# Side-chain changes in a minibinder against ribonuclease T1

The target was ribonuclease T1: MKFTLATASIFFLSLASALPADDFAGLQERGEPSNAPIDWDGPNASASIKCGKNTYDGHDIYLATQHAVNLGMLDPPETRGAKNYPHPFDNDNSKNVQLHFPAHCPEHDQNRKEYPLVKNGPYNGGKNNKKYGDERVVFYYDGKAQGVDGHPLVYYCGLMTHEGAVPGGFLQCPDGK

The starting binder was: MEEVLKVFEKFGKDFKKDFEFFLEIQNLTAEQVFFKPTPKIARRFARFLEREMRRLERALEELQ

Backbone model:
Amino acid sequence: MKFTLATASIFFLSLASALPADDFAGLQERGEPSNAPIDWDGPNASASIKCGKNTYDGHDIYLATQHAVNLGMLDPPETRGAKNYPHPFDNDNSKNVQLHFPAHCPEHDQNRKEYPLVKNGPYNGGKNNKKYGDERVVFYYDGKAQGVDGHPLVYYCGLMTHEGAVPGGFLQCPDGK
Amino acid sequence: MEEVLKVFEKFGKDFKKDFEFFLEIQNLTAEQVFFKPTPKIARRFARFLEREMRRLERALEELQ
């Protein structure tokens, strides 16, 4: 028991000391420059999740969620597209396989919302002439929680897709690897 | 043995990318994470590590 704990500590310290400083220049180029950061409790950049016919990385998921939260924080709040994203997502649809979310993403809470997940996003309605597609990110932000830097504290709930589901329904995508 | 070493090597490269992303989106420096972190910073970093360890575990399971 104590041997395992000491070994794990030494391992993490060794990894931390090997960090380069300058490999993230490309991340800001994927998002809208005007979106403010969120304190993201979600997938890491190297995460890779097959959802429907597409594979999304943690950066794709962050950008969609960041944009959705920023839209909700405008005064007045804004949405995108004819289906008014982001909007609450509830598991009440009898035509769906019931989706399972973490405890910090409670059922029947209006703060649990969905937003379209696309490659080369974020989705912005008519801005990029992109359709919202079949994939959604589900996230939770209670409108007031703050993270480390005073930014909105946002929880990842999961990904879902219409691909392969009954009409109007969703299938749950695997959690990130 | 060689396959396991390759898994750890890839994990290390991905970890660097992931940690730099974590620092960027949290607006943190490595010093803030490792030298006298606040409880909130420590909790965030712990959750980051949990996600990284799960990814490593899956990579090792795929060798079986």
């Amino acid at each position: 028991m104590k041997f395992t704990l000491a070994t794990a500590s030494i391992f993490f310290l060794s990894l931390a000391s090997a960090l380069p400083a300058d490999d993230f220049a490309g991340l800001q180029e994927r998002g809208e420059p005007s979106n403010a950061p969120i304190d993201w409790d979600g997938p890491n950049a190297s995460a890779s999740i097959k959802c429907g016919k597409n594979t999304y990385d943690g950066h794709d998921i962050y950008l969609a969620t960041q944009h959705a939260v920023n839209l909700g924080m405008l005064d007045p709040p804004e949405t995108r597209g004819a289906k008014n994203y982001p909007h609450p997502f509830d598991n009440d649809n009898s035509k769906n396989v019931q989706l399972h979310f973490p405890a910090h993403c409670p059922e029947h809470d209006q703060n649990r919302k969905e937003y379209p997940l696309v490659k080369n996003g974020p989705y912005n309605g008519g801005k990029n002439n992109k359709k919202y597609g079949d994939e959604r990110v589900v996230f939770y932000y209670d409108g007031k929680a703050q993270g480390v830097d005073g930014h909105p504290l946002v929880y990842y709930c999961g990904l879902m897709t219409h691909e392969g589901a009954v009409p109007g329904g969703f299938l749950q995508c695997p959690d990130g690897k | 043995m060689e396959e396991v070493l390759k898994v750890f090597e890839k994990f290390g490269k991905d970890f660097k990318k992931d940690f730099e992303f974590f620092l960027e989106i949290q607006n943190l420096t490595a010093e803030q994470v490792f030298f006298k972190p606040t409880p909130k910073i420590a909790r965030r970093f712990a959750r980051f590590l949990e996600r990284e360890m799960r990814r490593l575990e899956r990579a090792l399971e795929e060798l079986q």

All structures and outcomes below were computed, and none was measured in an experiment.

## The face of helix 1

Upon Lys16Arg + Glu20Gln + Phe21Leu, the complex was predicted to form less readily than with the starting design, which remained the running best. Binder Phe21 had nestled among target Phe24, Ala45, His59 and Tyr62, while Lys16 lay against target Ala18 and Glu20 grazed target Leu19. The variant could not be placed reliably. Leucine may have filled the largely aromatic site less well than a ring, but the three changes were not separated.

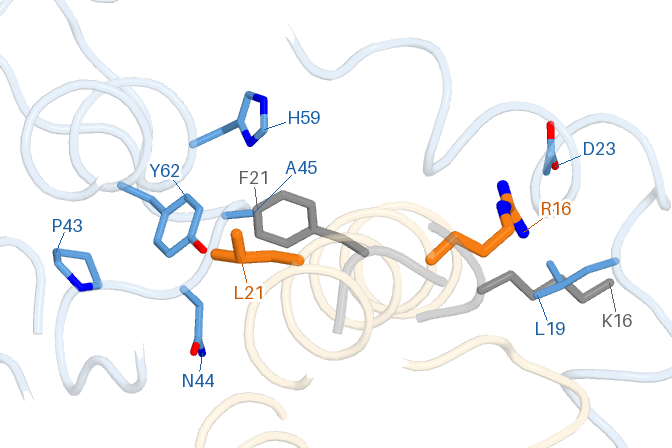
Phe21Leu and Lys16Arg, with old side chains in gray, new ones in orange and target residues, including Leu19, His59 and Tyr62, in blue. Only one of the repeated predictions is pictured each time, with dashes for its possible hydrogen bonds; the text goes by what most predictions agree on, which may be fewer bonds.

Weaker binding was computed for Phe21Leu + Gln26His, and the pair was dropped. Besides losing the same ring, the binder gave up Gln26, which had hydrogen-bonded to target Asp39 and the backbone of target Trp40. Either loss could have mattered, and no dependable structure showed what the replacements did.

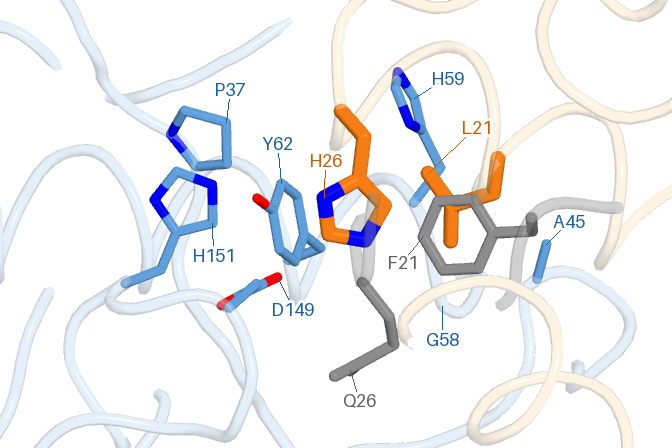
Phe21Leu and Gln26His, with target residues including Pro37, His59, Tyr62 and His151.

Following Lys17Phe, the target was expected to be bound worse than by the running best. Binder Lys17 had no lasting target contact, and the variant's placement was uncertain, so contacts did not explain the result.

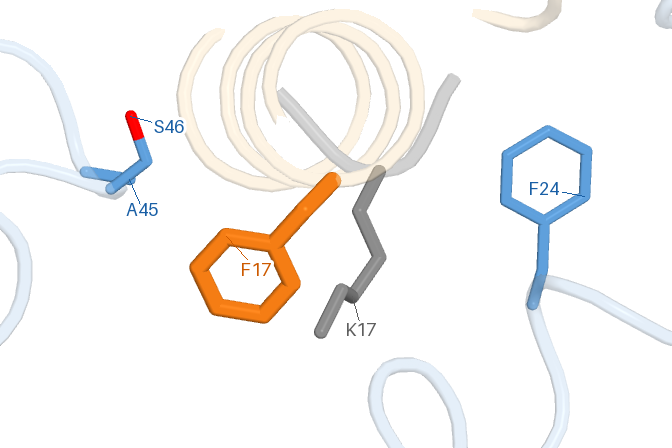
Lys17Phe, with target Phe24, Ala45 and Ser46.

The Lys17Trp + Phe21Arg changes seemed to hurt predicted binding, and gave no trustworthy complex. Arginine put a charge where the binder's ring had met a largely nonpolar patch, a plausible cost, although the bulky tryptophan could also have contributed.

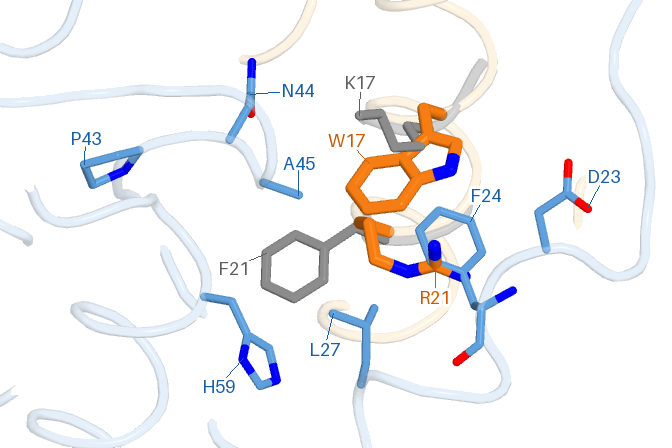
Phe21Arg and Lys17Trp laid onto the earlier design's pose, with target residues including Phe24, Ala45 and His59.

Should the binder carry Phe11Ile, the prediction ran, its affinity would fall. Binder Phe11 had rested against the target's own Phe11. Isoleucine's position was unresolved, but a branched aliphatic group may have been a poor substitute in a contact between rings. The starting design remained the running best.

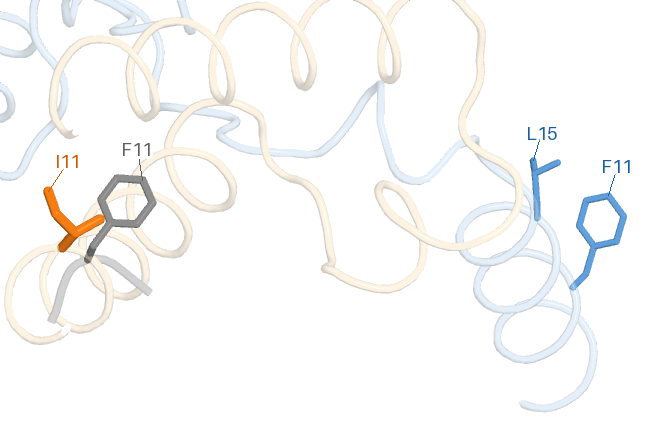
Binder Phe11Ile, with target Phe11 and Leu15.

## The end of helix 1 and its neighbors

When introduced into this binder, Gln26Tyr + Arg55Ser greatly improved predicted binding and became the running best. At the end of helix 1, Tyr26 traded glutamine's hydrogen bonds for packing against target Pro37, whose ring offers a favorable surface for aromatic side chains. On helix 3, Arg55 had hydrogen-bonded to target Ser46 and lain against target Lys177. Ser55 instead hydrogen-bonded to target Asn44, perhaps also easing repulsion between positive charges.

The binder shifted as well. Its Phe15 reached target Phe12, its Ile25 reached target Pro37, and its Arg44 formed a salt bridge with target Asp149. Binder Asp18, Ile25 and Leu28 lost their packing against target Ser46, Trp40 and Val148, respectively. Neither change could be credited alone.

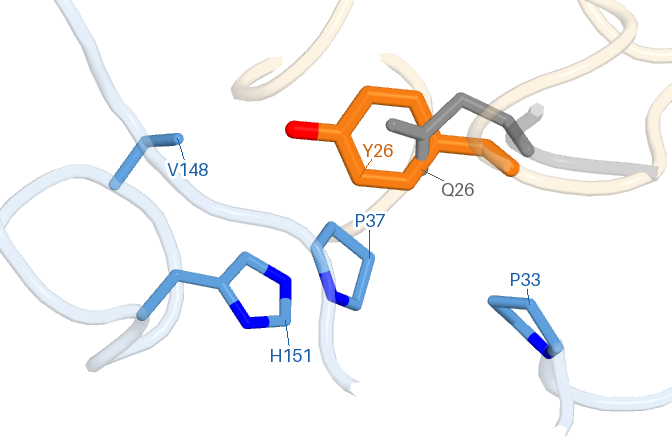
Gln26Tyr, with the old binder laid onto the new pose beside target Pro33, Pro37, Val148 and His151.

Upon Ile25Val, the modelled complex formed more readily, and the change was carried forward. Both side chains touched target Pro37 and Tyr62 from helix 1. Since the pose moved while these partners stayed the same, the shorter valine may have let the helix settle more comfortably.

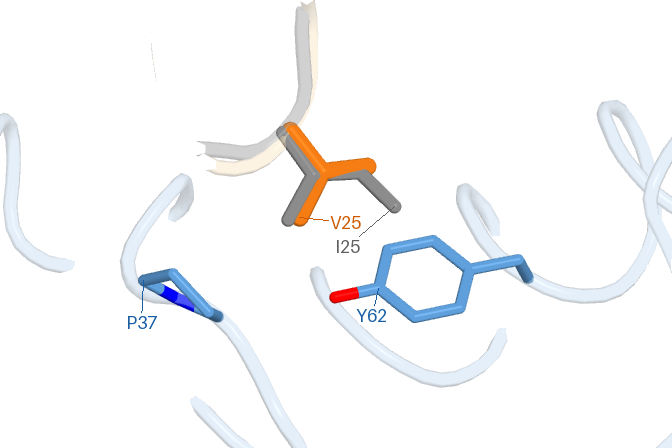
Ile25Val, with the old binder laid onto the new pose beside target Pro37 and Tyr62.

## Helix 2 and the preceding loop

For Glu31Gly, the computation gave weaker binding, and glutamate was retained. Neither residue made steady contact with the target. Glycine's flexibility may have destabilized helix 2, an indirect cost that interface contacts would not show.

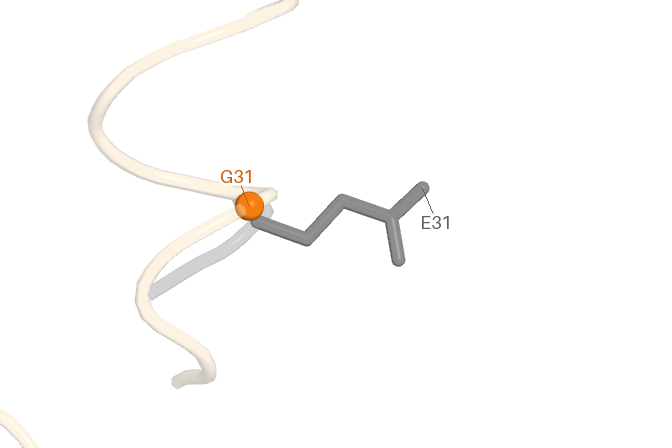
Glu31Gly, with the old binder laid onto the new pose and no target residue close enough to draw.

Following Asn27Lys, the target was predicted to be bound better than by the running best, which this variant replaced. In the binder's loop, Asn27 had by then only brushed target Gln28, and Lys27 found no regular partner. The binder moved, but no direct contact accounted for the gain.

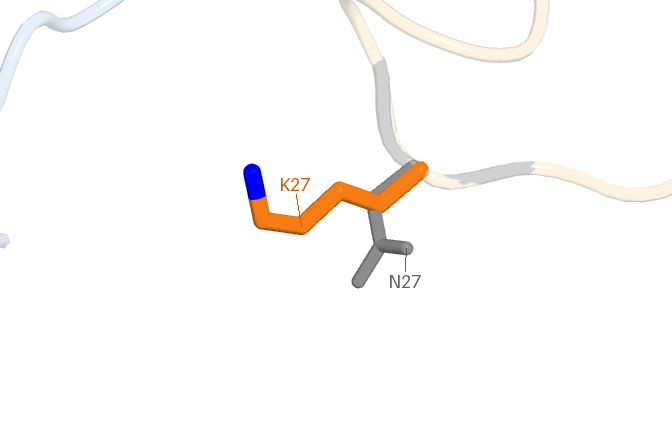
Asn27Lys, with the old binder laid onto the new pose and no target residue within drawing range.

## Helix 3, its preceding loop and helix 1

The Ala42Thr + Phe45Gly + Arg58Glu changes seemed to hurt predicted binding badly and were discarded. All lay in helix 3, where Ala42 and Phe45 had no steady target contacts and Arg58 rested against the like-charged target Lys177. No reliable complex emerged. Glutamate might have suited that lysine, so damage to the binder's fold from replacing phenylalanine with glycine was a plausible, untested explanation.

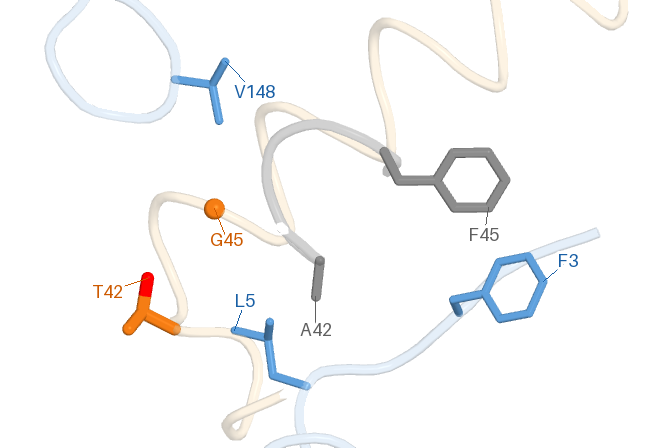
Ala42Thr and Phe45Gly laid onto the earlier design's pose, with target Phe3, Leu5 and Val148.

Should the binder carry Lys36Asn, its affinity was expected to hold about steady. The pose shifted, but neither residue at this loop position engaged the target consistently. The running best kept its lysine.

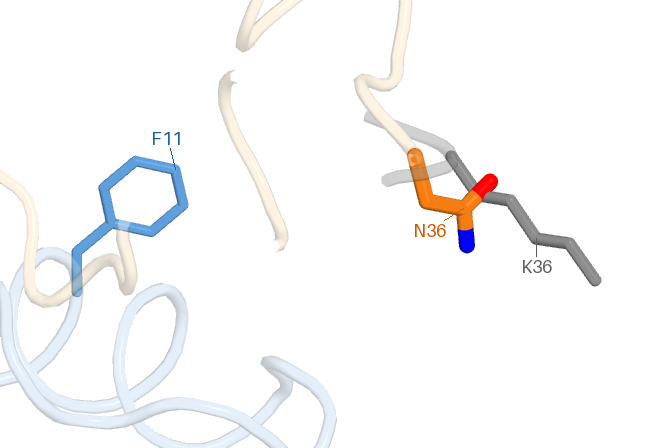
Lys36Asn, with target Phe11.

When introduced into the running best, Arg44Leu severely impaired predicted binding and was set aside. Binder Arg44, on helix 3, had pressed against target Asp149 and formed a salt bridge with it. Leucine cannot supply that charge pairing, which probably mattered in this design, though the variant's binding geometry was undetermined.

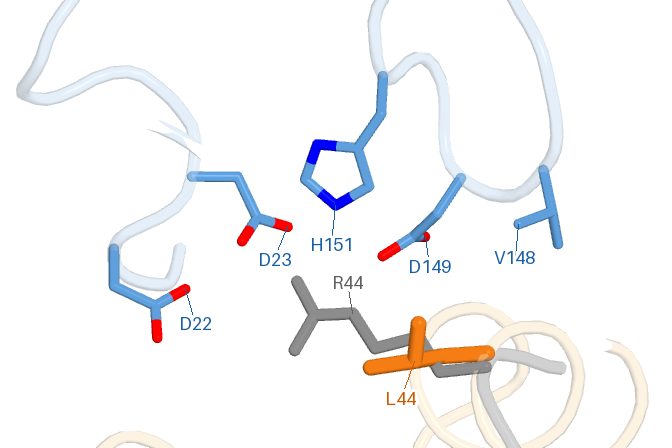
Arg44Leu laid onto the earlier design's pose, with target residues including Val148, Asp149 and His151.

Upon Asp18Gly + Pro37Val + Ser55Arg, the complex was computed to form far less readily, with no credible arrangement, and the variant was dropped. On helix 1, Asp18 had touched target Asn44 and hydrogen-bonded to the backbone of target Ala45 and Ser46, as well as to the Ser46 side chain. Binder Ser55 had hydrogen-bonded to target Asn44, whereas the binder's loop residue Pro37 had no steady partner. Disrupting two holds on one target loop was a likely cause, although no change was isolated.

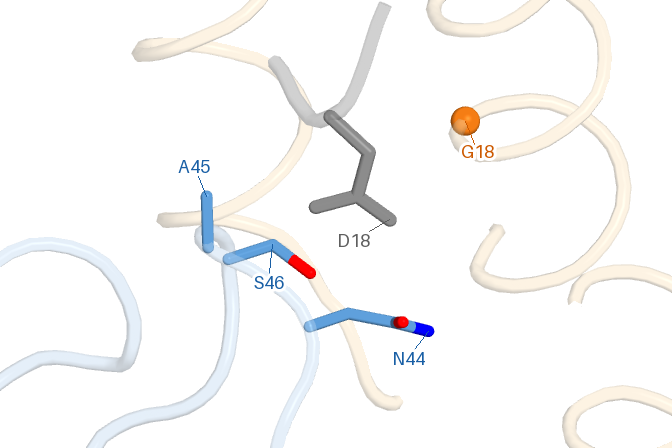
Asp18Gly laid onto the earlier design's pose, with target Asn44, Ala45 and Ser46.

Much weaker binding was computed for Pro39Ser + Arg44Phe, leaving the running best unchanged. Binder Pro39, at the start of helix 3, had no persistent target contact, and the variant could not be positioned with confidence. Phenylalanine, like leucine, could not keep the salt bridge to target Asp149, though losing the proline may also have counted.

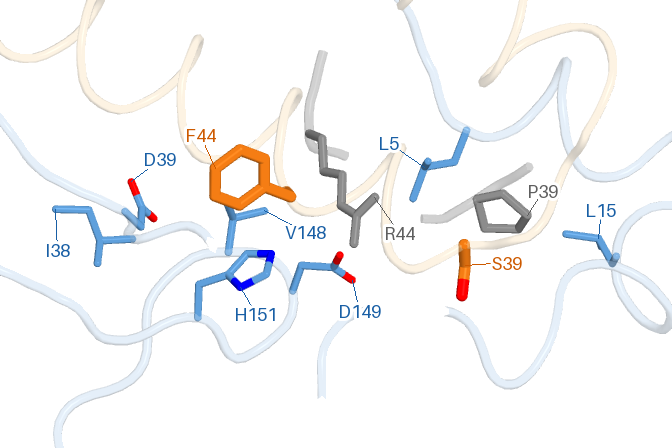
Arg44Phe and Pro39Ser laid onto the earlier design's pose, with target residues including Asp39, Val148 and Asp149.

Following Gly12Ala + Lys36Asn + Arg44Leu, the target was predicted to be bound better than by the running best, and all three changes were kept. Leu44 gave up arginine's salt bridge and settled against target Val148. In the shifted pose, binder Lys40 took over the pairing with target Asp149, and binder Arg47 gained a hydrogen bond to the backbone of target Trp40.

Binder positions 12 and 36 had no steady target contact before or after. Alone, Arg44Leu had been very harmful and Lys36Asn about neutral, so leucine's effect depended on its companions. Alanine may have steadied helix 1, but Gly12Ala was never tried by itself.

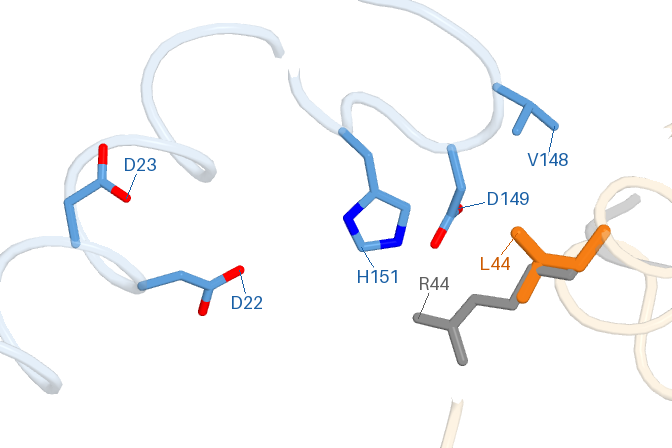
Arg44Leu, with target Asp22, Asp23, Val148, Asp149 and His151.

## The whole interface

This last variant was the best overall, with a confidently modelled interface and far better predicted binding than the start. It carried Gly12Ala + Ile25Val + Gln26Tyr + Asn27Lys + Lys36Asn + Arg44Leu + Arg55Ser.

Its sequence was: MEEVLKVFEKFAKDFKKDFEFFLEVYKLTAEQVFFNPTPKIARLFARFLEREMRSLERALEELQ

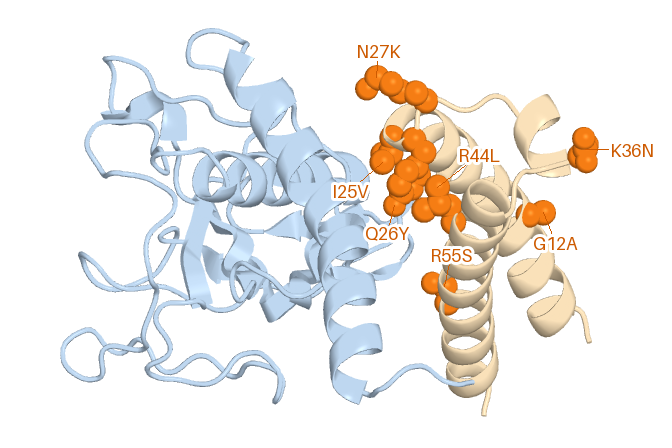
The final complex, with the target in pale blue, the binder in pale orange and side chains that differ from the start as orange spheres.

On binder helix 1, the predictions favored aromatic and compact nonpolar side chains: Phe21 against target Ala45, His59, Tyr62 and Leu63, Val25 against target Pro37 and Tyr62, and Tyr26 against target Pro37 and His151. For the target loop from Asn44 to Ser46, they favored hydrogen-bonding partners, supplied by binder Asp18, Arg51, Glu52 and Ser55. The target's acidic residues were met by positive charges on helix 3, with binder Arg47 at target Asp39 and binder Lys40 and Arg43 at target Asp149. Several of these roles were inferred from contacts or combined changes only.

The predictions disfavored variants that lost binder Phe11 or Phe21, put an aromatic residue at binder position 17, or placed glycine in the helices. Leucine at binder position 44 was favored only in a combination where other positive side chains paired with target Asp149.